# Editing a minibinder against a phage regulatory CII family protein

The target is a phage regulatory CII family protein from Bilophila, possibly a single domain of it.

Target sequence: MSIPTYEHIIEAVQKAARLYPGGIRGMASEMDMAPSSLGNILNPYADRSVVKLGLEQALFIMKTSEDISALRIMASEFGCSLSSATDEPDAPTFEAEALQDYPPLVAFHEGCKRFRDGELSAAELDEFKDKAVREIRETFTRTLRGDE

Starting binder sequence: SESSFTSEEVDEIADLRDEASEAVSDVRDGEDIEDAVETAERVLEELADARELVEEVKATYPPADLGGEDEEAMLLAEDVQSYARAALRLAQ

In silico complex, binder last:
Amino acid sequence: MSIPTYEHIIEAVQKAARLYPGGIRGMASEMDMAPSSLGNILNPYADRSVVKLGLEQALFIMKTSEDISALRIMASEFGCSLSSATDEPDAPTFEAEALQDYPPLVAFHEGCKRFRDGELSAAELDEFKDKAVREIRETFTRTLRGDE
Amino acid sequence: SESSFTSEEVDEIADLRDEASEAVSDVRDGEDIEDAVETAERVLEELADARELVEEVKATYPPADLGGEDEEAMLLAEDVQSYARAALRLAQ
């Protein structure tokens, strides 16, 4: 019933704006807003019956700051995760691209062992997973395009 | 044309907002919770005169006529209160 997650989502947008060059003031300038107005709408604890963070505003902040943490939180609320849709192949041939898949897969497997031994955090394992998935996606993209 | 808040007073409220926001972060991170609670309580006390003036301004002027330092002070005071109360609530 409550909206417990909206505070975390808004907080992630706020952090993206705070880490942008110039902080809230810098982001407000990009958005042609007064800094106090932006600060107010990004306050996770603001009364949302009165104060609204627009979807377009949140999207602009995430794109401009290149920080999509808020989107990751949204996805996780639905049991989903995010991956890049546009990882470009970076090898000269299909065979070379496919071979790039193996080292990250081996590193992920070794990371799984280290995690189970208590030598690796879940966040570190997630990073190994993401790298391996990115390489597989690059091979997939190359395959669909038919590039050599 | 005349504002009830000076730019110096606005800056002071902005400093209180930053302190209250940090207190929330400290509570959520589990760091120095007792100090964060003291900060939140002090910030609310220091905000009291500004809040009284904000309410007077709101009673005197329609929202469409607010601008400049008075509008900024109003928005900042709301933020200070929201953060400080959140810090106290989360610390329980």

All structures and outcomes here are computed, and none has been confirmed by experiment.

## 1. Position 79

The first variant has asparagine in place of Asp79, a residue of the binder's third helix that hydrogen-bonds to target Asn40 and Asn43. Carrying this edit, the binder is predicted to attach less firmly, and it can no longer be placed reliably. In the starting arrangement, the carboxylate probably accepts hydrogen bonds better than a neutral amide of the same size. The starting design remains the running best.

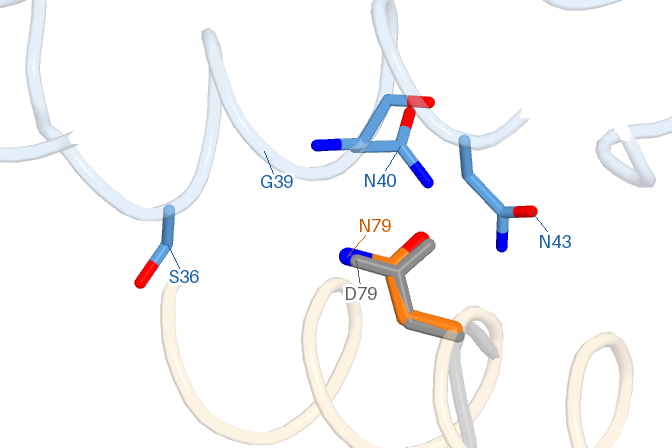
Asparagine in place of Asp79 near target Asn40 and Asn43, with the old side chain gray, the new one orange and target residues blue. These views use one predicted model apiece and draw its polar contacts as dashes; the text goes by what most predictions agree on, which may be fewer bonds.

## 2. Positions 17 and 79

This variant has phenylalanine in place of Arg17, a first-helix residue with no steady target contact, and tryptophan in place of Asp79, the partner of target Asn40 and Asn43. For predicted binding, the pair is beneficial, and it becomes the running best.

The binder shifts, giving up its contacts with target Ser36. Trp79 lies against target Gln14, Arg18, Ile24, Gly39 and Asn43, and hydrogen-bonds to the Gly39 backbone. Indole suits such a mixed surface, offering a broad nonpolar face and an NH donor. Phe17 only grazes target Gln14 and Arg18, though removing a positive charge there may help. Neither edit can be credited alone.

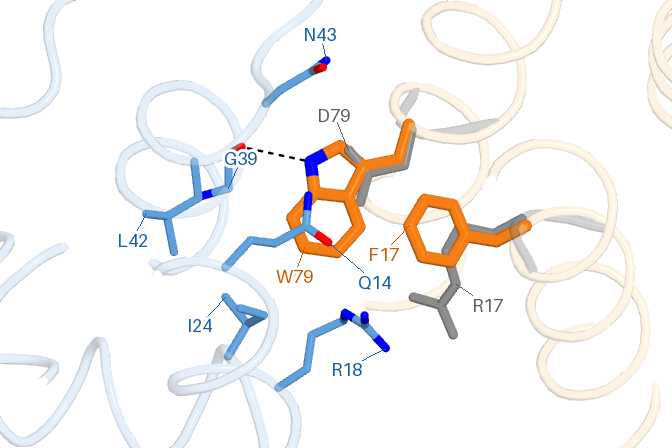
Tryptophan in place of Asp79 and phenylalanine in place of Arg17, with target Gln14, Arg18, Ile24, Gly39 and Asn43.

## 3. Positions 71 and 82

Phenylalanine goes in place of Glu71, which rests on target Pro35, and valine in place of Ser82, which hydrogen-bonds to target Asn43 and touches Tyr45. The thing to know about these third-helix edits is that they greatly weaken the predicted interaction. No dependable binding geometry emerges. Losing the serine hydroxyl may matter, as may trading the acid for a bulky ring.

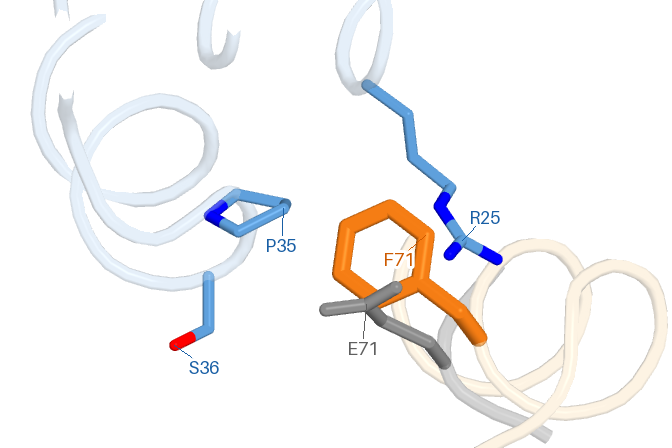
Phenylalanine in place of Glu71, with target Arg25, Pro35 and Ser36.

## 4. Positions 24 and 82

Here glutamate stands in place of Val24, which meets target Tyr45 from the first helix, and leucine in place of Ser82, the partner of target Asn43. So edited, the binder is expected to attach far less firmly, and its placement becomes uncertain. Glutamate may bury a charge beside the tyrosine ring, while leucine adds bulk and cannot replace the serine's hydrogen bond.

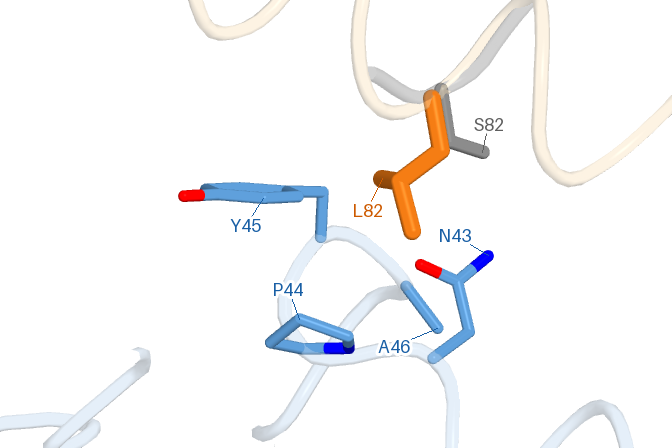
Leucine in place of Ser82, with target Asn43, Pro44 and Tyr45.

## 5. Positions 68 and 90

At opposite ends of the third helix, proline goes in place of Gly68, whose backbone hydrogen-bonds to target Arg25, and lysine in place of Leu90, now without steady contact. For modelled binding, the edits are beneficial, and both join the running best.

Lys90 forms a salt bridge with target Glu7 and lies along Tyr45, a good use of a charged tip on a nonpolar stem. Binder Arg28 also gains a bridge to Glu7. Pro68 only brushes target Arg25 but may steady the start of the helix. Their separate shares are unknown.

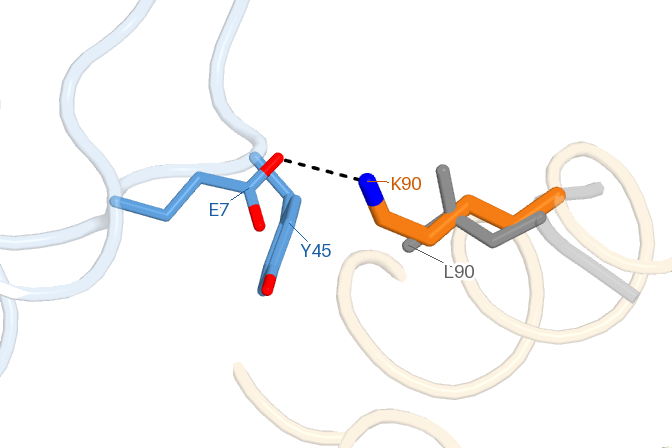
Lysine in place of Leu90, with target Glu7 and Tyr45.

## 6. Position 78

The edit is asparagine in place of Glu78, which skims target Asn43 from the third helix. It leaves the predicted interaction essentially alone and is not kept. Asn78 makes only faint contact with target Asn40 and Asn43, suggesting a peripheral position.

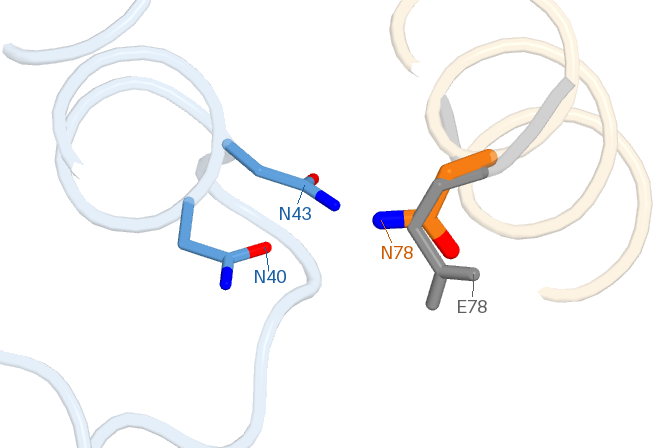
Asparagine in place of Glu78, with target Asn40 and Asn43.

## 7. Position 75

This variant has valine in place of Leu75, which sits against target Ile24 and Gly39 one turn from binder Trp79. Carrying valine, the binder is predicted to attach more firmly, making this the running best. Val75 rests on target Pro35 instead, and binder Pro68 settles against target Arg25. The shorter side chain probably lets the helix sit more closely while preserving a nonpolar contact.

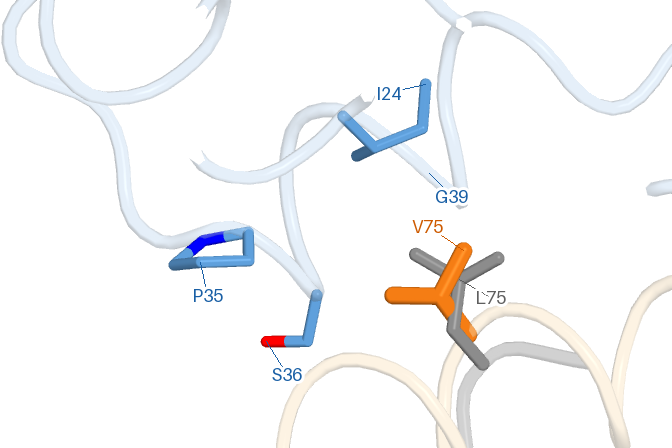
Valine in place of Leu75, with target Ile24, Pro35 and Gly39.

## 8. Positions 72 and 78

Aspartate goes in place of Glu72, and asparagine in place of Glu78. The old third-helix residues lightly touch target Arg25 and Asn43, respectively. For computed binding, the pair is inconsequential, and the running best stands. Asn78 hydrogen-bonds to target Asn40, and Asp72 forms a salt bridge with target Arg25, but binder Glu71 loses its own bridge to that arginine. New contacts need not mean a net gain.

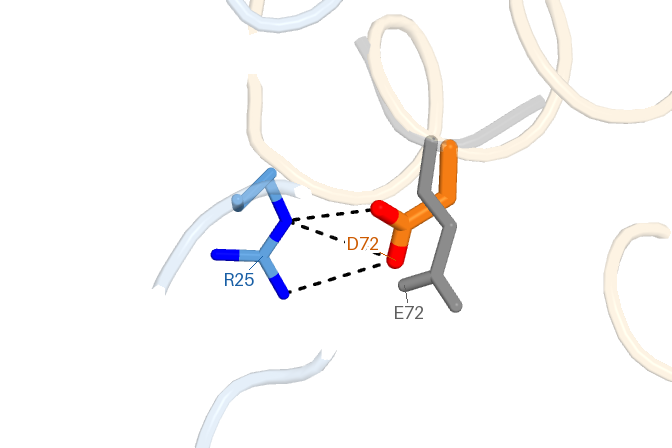
Aspartate in place of Glu72, with target Arg25.

## 9. Positions 24 and 75

Isoleucine stands in place of both Val24, against target Tyr45, and Val75, against target Pro35. Together the edits weaken the predicted interaction. Both contacts persist and Ile75 also reaches target Ser36, but binder Arg28 loses target Glu7 and binder Lys90 leaves Tyr45. Extra bulk at either position may nudge the helices out of alignment.

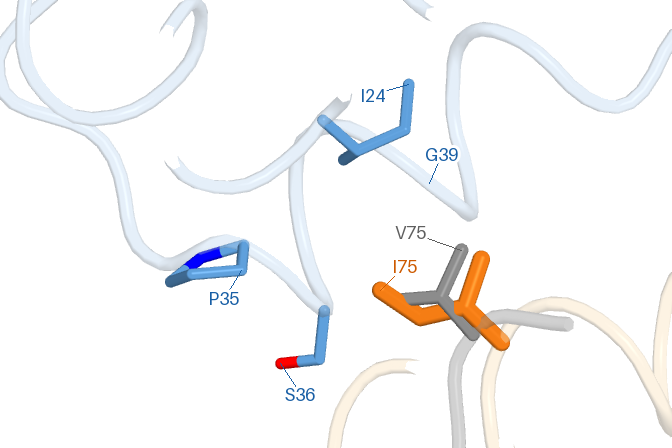
Isoleucine in place of Val75, with target Pro35 and Ser36.

## 10. Positions 86 and 89

Late in the third helix, methionine goes in place of Ala86, which lies against target Tyr45, and lysine in place of Arg89, which grazes it. The binder is expected to attach with about equal firmness, and neither edit is kept. Met86 maintains the tyrosine contact, binder Lys90 loses it, and Lys89 finds no steady partner. The larger side chain seems only to redistribute contact around the ring.

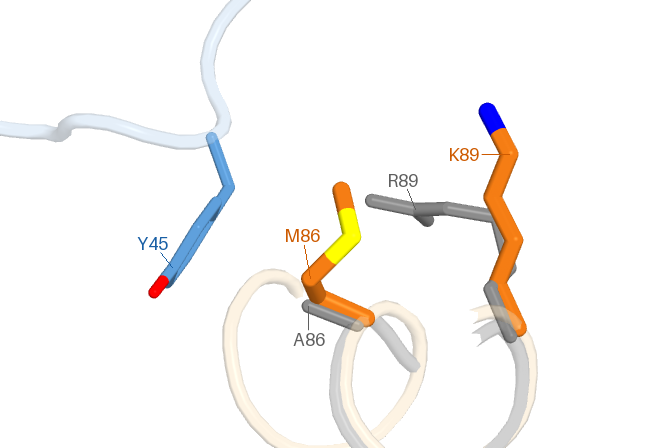
Methionine in place of Ala86 and lysine in place of Arg89, with target Tyr45.

## 11. Positions 72 and 82

This variant has tryptophan in place of Glu72, at the fringe of target Arg25, and leucine in place of Ser82, which hydrogen-bonds to target Asn43. For predicted binding, the pair is very harmful, leaving no trustworthy arrangement of the complex. This is the third severe loss involving a nonpolar residue at 82. That implicates the position, although a second edit accompanies it each time.

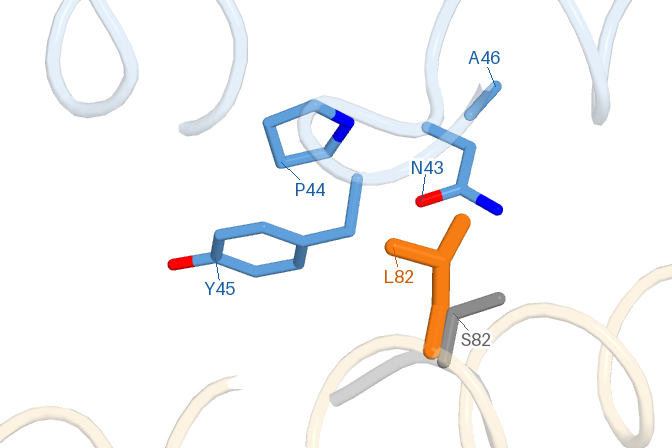
Leucine in place of Ser82, with target Asn43, Pro44 and Tyr45.

## 12. Position 68

The edit is tyrosine in place of Pro68, which leans on target Arg25. It weakens the modelled interaction. Tyr68 still lies against the arginine, so the contacts do not explain the loss. Proline's restraint of the backbone may be what counts.

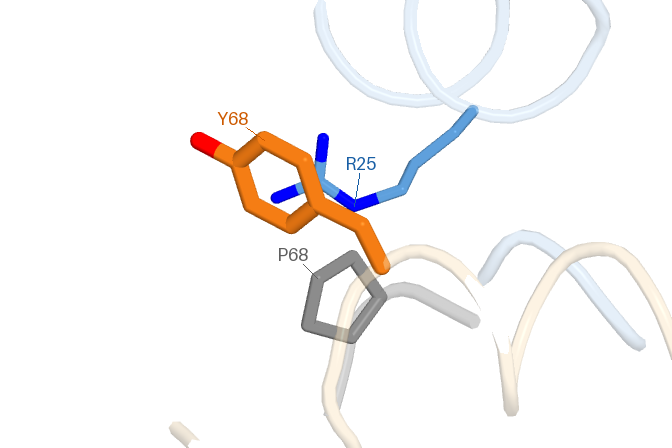
Tyrosine in place of Pro68, with target Arg25.

## 13. Position 75

Alanine goes in place of Val75, the binder residue resting on target Pro35. Carrying alanine, the binder is predicted to attach far less firmly. Ala75 scarcely reaches target Pro35, Ser36 and Gly39. Binder Glu69 takes over from Glu71 in bridging to target Arg25, while binder Arg28 and Lys90 lose target Glu7 and Tyr45, respectively. A methyl group apparently underfills the space, unsettling distant contacts too.

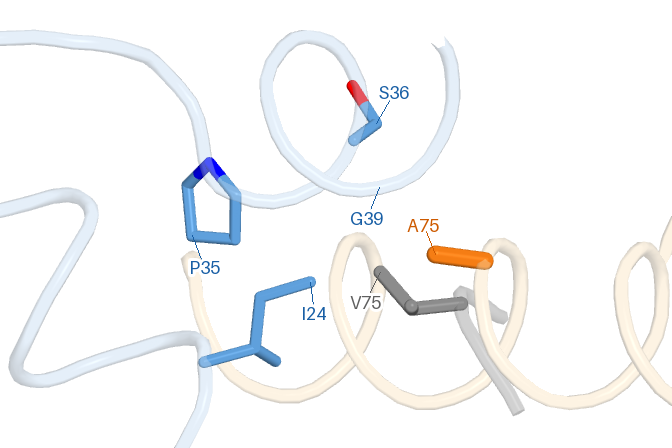
Alanine in place of Val75, with target Pro35, Ser36 and Gly39.

## 14. Positions 17 and 68

Here asparagine stands in place of Phe17, which now lies against target Arg18, and glycine in place of Pro68, against target Arg25. For computed binding, the edits are harmful. Both new residues make only glancing contact. Binder Asp18 gains a salt bridge to target Arg18, but binder Val24 and Glu71 slip off target Tyr45 and Pro35. Lost ring contact and a looser backbone are both plausible causes.

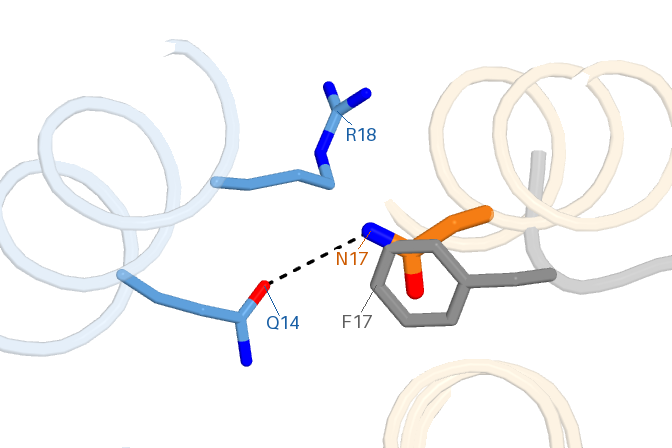
Asparagine in place of Phe17, with target Gln14 and Arg18.

## 15. Positions 17 and 68

Lysine goes in place of Phe17, and tryptophan in place of Pro68, changing the partners of target Arg18 and Arg25. The pair weakens the predicted interaction. Trp68 keeps the Arg25 contact, and Lys17 hydrogen-bonds to target Gln14 but brings positive charge close to Arg18. Repulsion, the missing proline or both may outweigh a new bridge from binder Asp18 to that arginine.

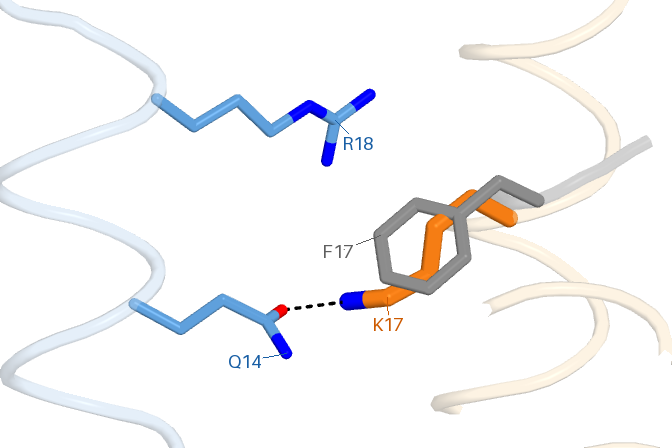
Lysine in place of Phe17, with target Gln14 and Arg18.

## 16. Position 82

This variant has threonine in place of Ser82, the hydrogen-bond partner of target Asn43. The binder is expected to attach with much the same firmness, and serine stays. Thr82 preserves the bond and touches target Tyr45. Since threonine resembles valine in shape, its tolerance suggests that the hydroxyl matters here.

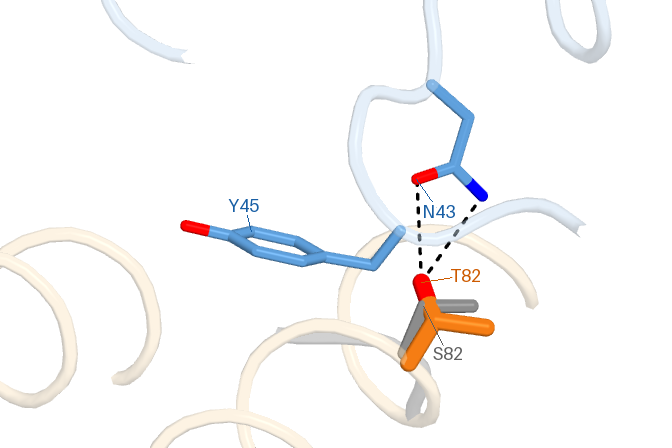
Threonine in place of Ser82, with target Asn43 and Tyr45.

## 17. Positions 78 and 89

Proline goes in place of Glu78, and isoleucine in place of Arg89, residues that just reach target Asn43 and Tyr45, respectively. For modelled binding, the pair is inconsequential and is not kept. Pro78 still brushes Asn43, and Ile89 has no steady contact. Both positions appear marginal, although proline within a helix remains a folding risk.

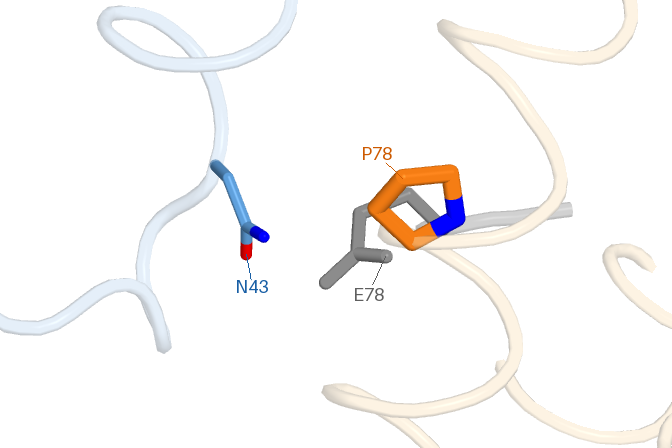
Proline in place of Glu78, with target Asn43.

## 18. Position 72

The sole edit is aspartate in place of Glu72, which lightly touches target Arg25. It leaves the predicted interaction about where it was, and glutamate stays. As in variant 8, Asp72 gains a salt bridge to the arginine while binder Glu71 loses one, so the two acids appear to substitute for each other.

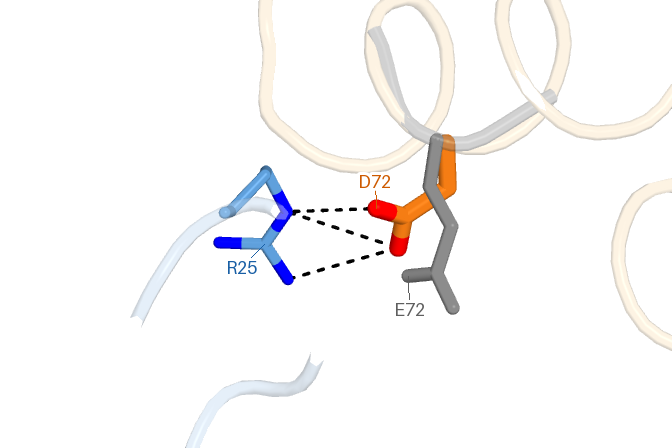
Aspartate in place of Glu72, with target Arg25.

## 19. Positions 28 and 75

Asparagine goes in place of Arg28, a first-helix residue that forms salt bridges with target Glu7 and Glu11 and hydrogen-bonds to Tyr45. Phenylalanine goes in place of Val75, on target Pro35. Carrying both, the binder is predicted to attach less firmly. Asn28 touches only target Ile3, and Phe75 meets target Ile24 and Gly39, much as leucine did. Lost charge pairing, excess bulk or both could be responsible.

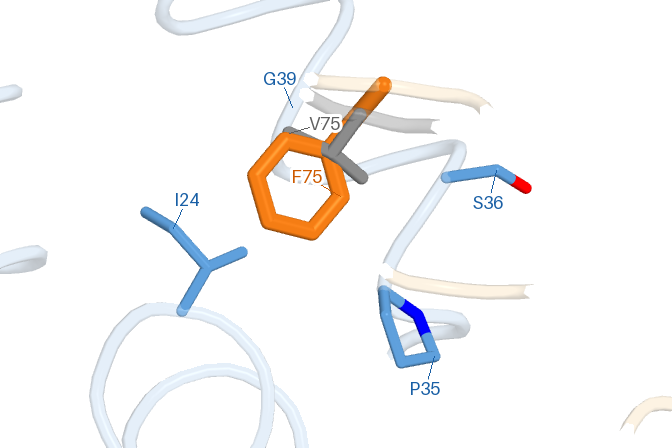
Phenylalanine in place of Val75, with target Ile24, Pro35 and Gly39.

## What the target wants from a binder

The best design overall is variant 7, which carries Phe17, Pro68, Val75, Trp79 and Lys90. It has a confidently modelled interface and is predicted to bind far better than the starting design.

Final binder sequence: SESSFTSEEVDEIADLFDEASEAVSDVRDGEDIEDAVETAERVLEELADARELVEEVKATYPPADLGPEDEEAMVLAEWVQSYARAALRKAQ

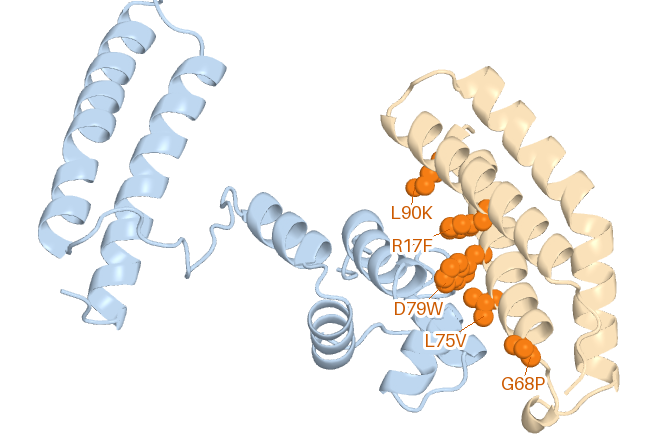
The final complex, with the target pale blue, the binder pale orange and side chains that differ from the start as orange spheres.

At the center, the predictions favor tryptophan at binder position 79, spanning the target surface around Gln14, Arg18, Ile24 and Gly39. Beside it, they favor valine at 75 against target Pro35, and serine or threonine at 82 to hydrogen-bond with target Asn43. Binder Val24, Tyr83, Ala86 and Lys90 surround target Tyr45, with Tyr83 also hydrogen-bonding to target Gln14.

Toward the edges, the favored design offers Arg28 and Lys90 to the target's acidic Glu7 and Glu11 patch, Phe17 to target Arg18, and Pro68 and an acid such as Glu71 to target Arg25. Binder positions 78, 86 and 89 tolerate the replacements tried, and 72 accepts either acid.

The predictions argue against alanine at 75 and against replacing Pro68. With less certainty, because the edits come in pairs, they also disfavor nonpolar residues at 82, anything larger than valine at 75, an acid at 24, positive charge at 17 and the loss of Arg28.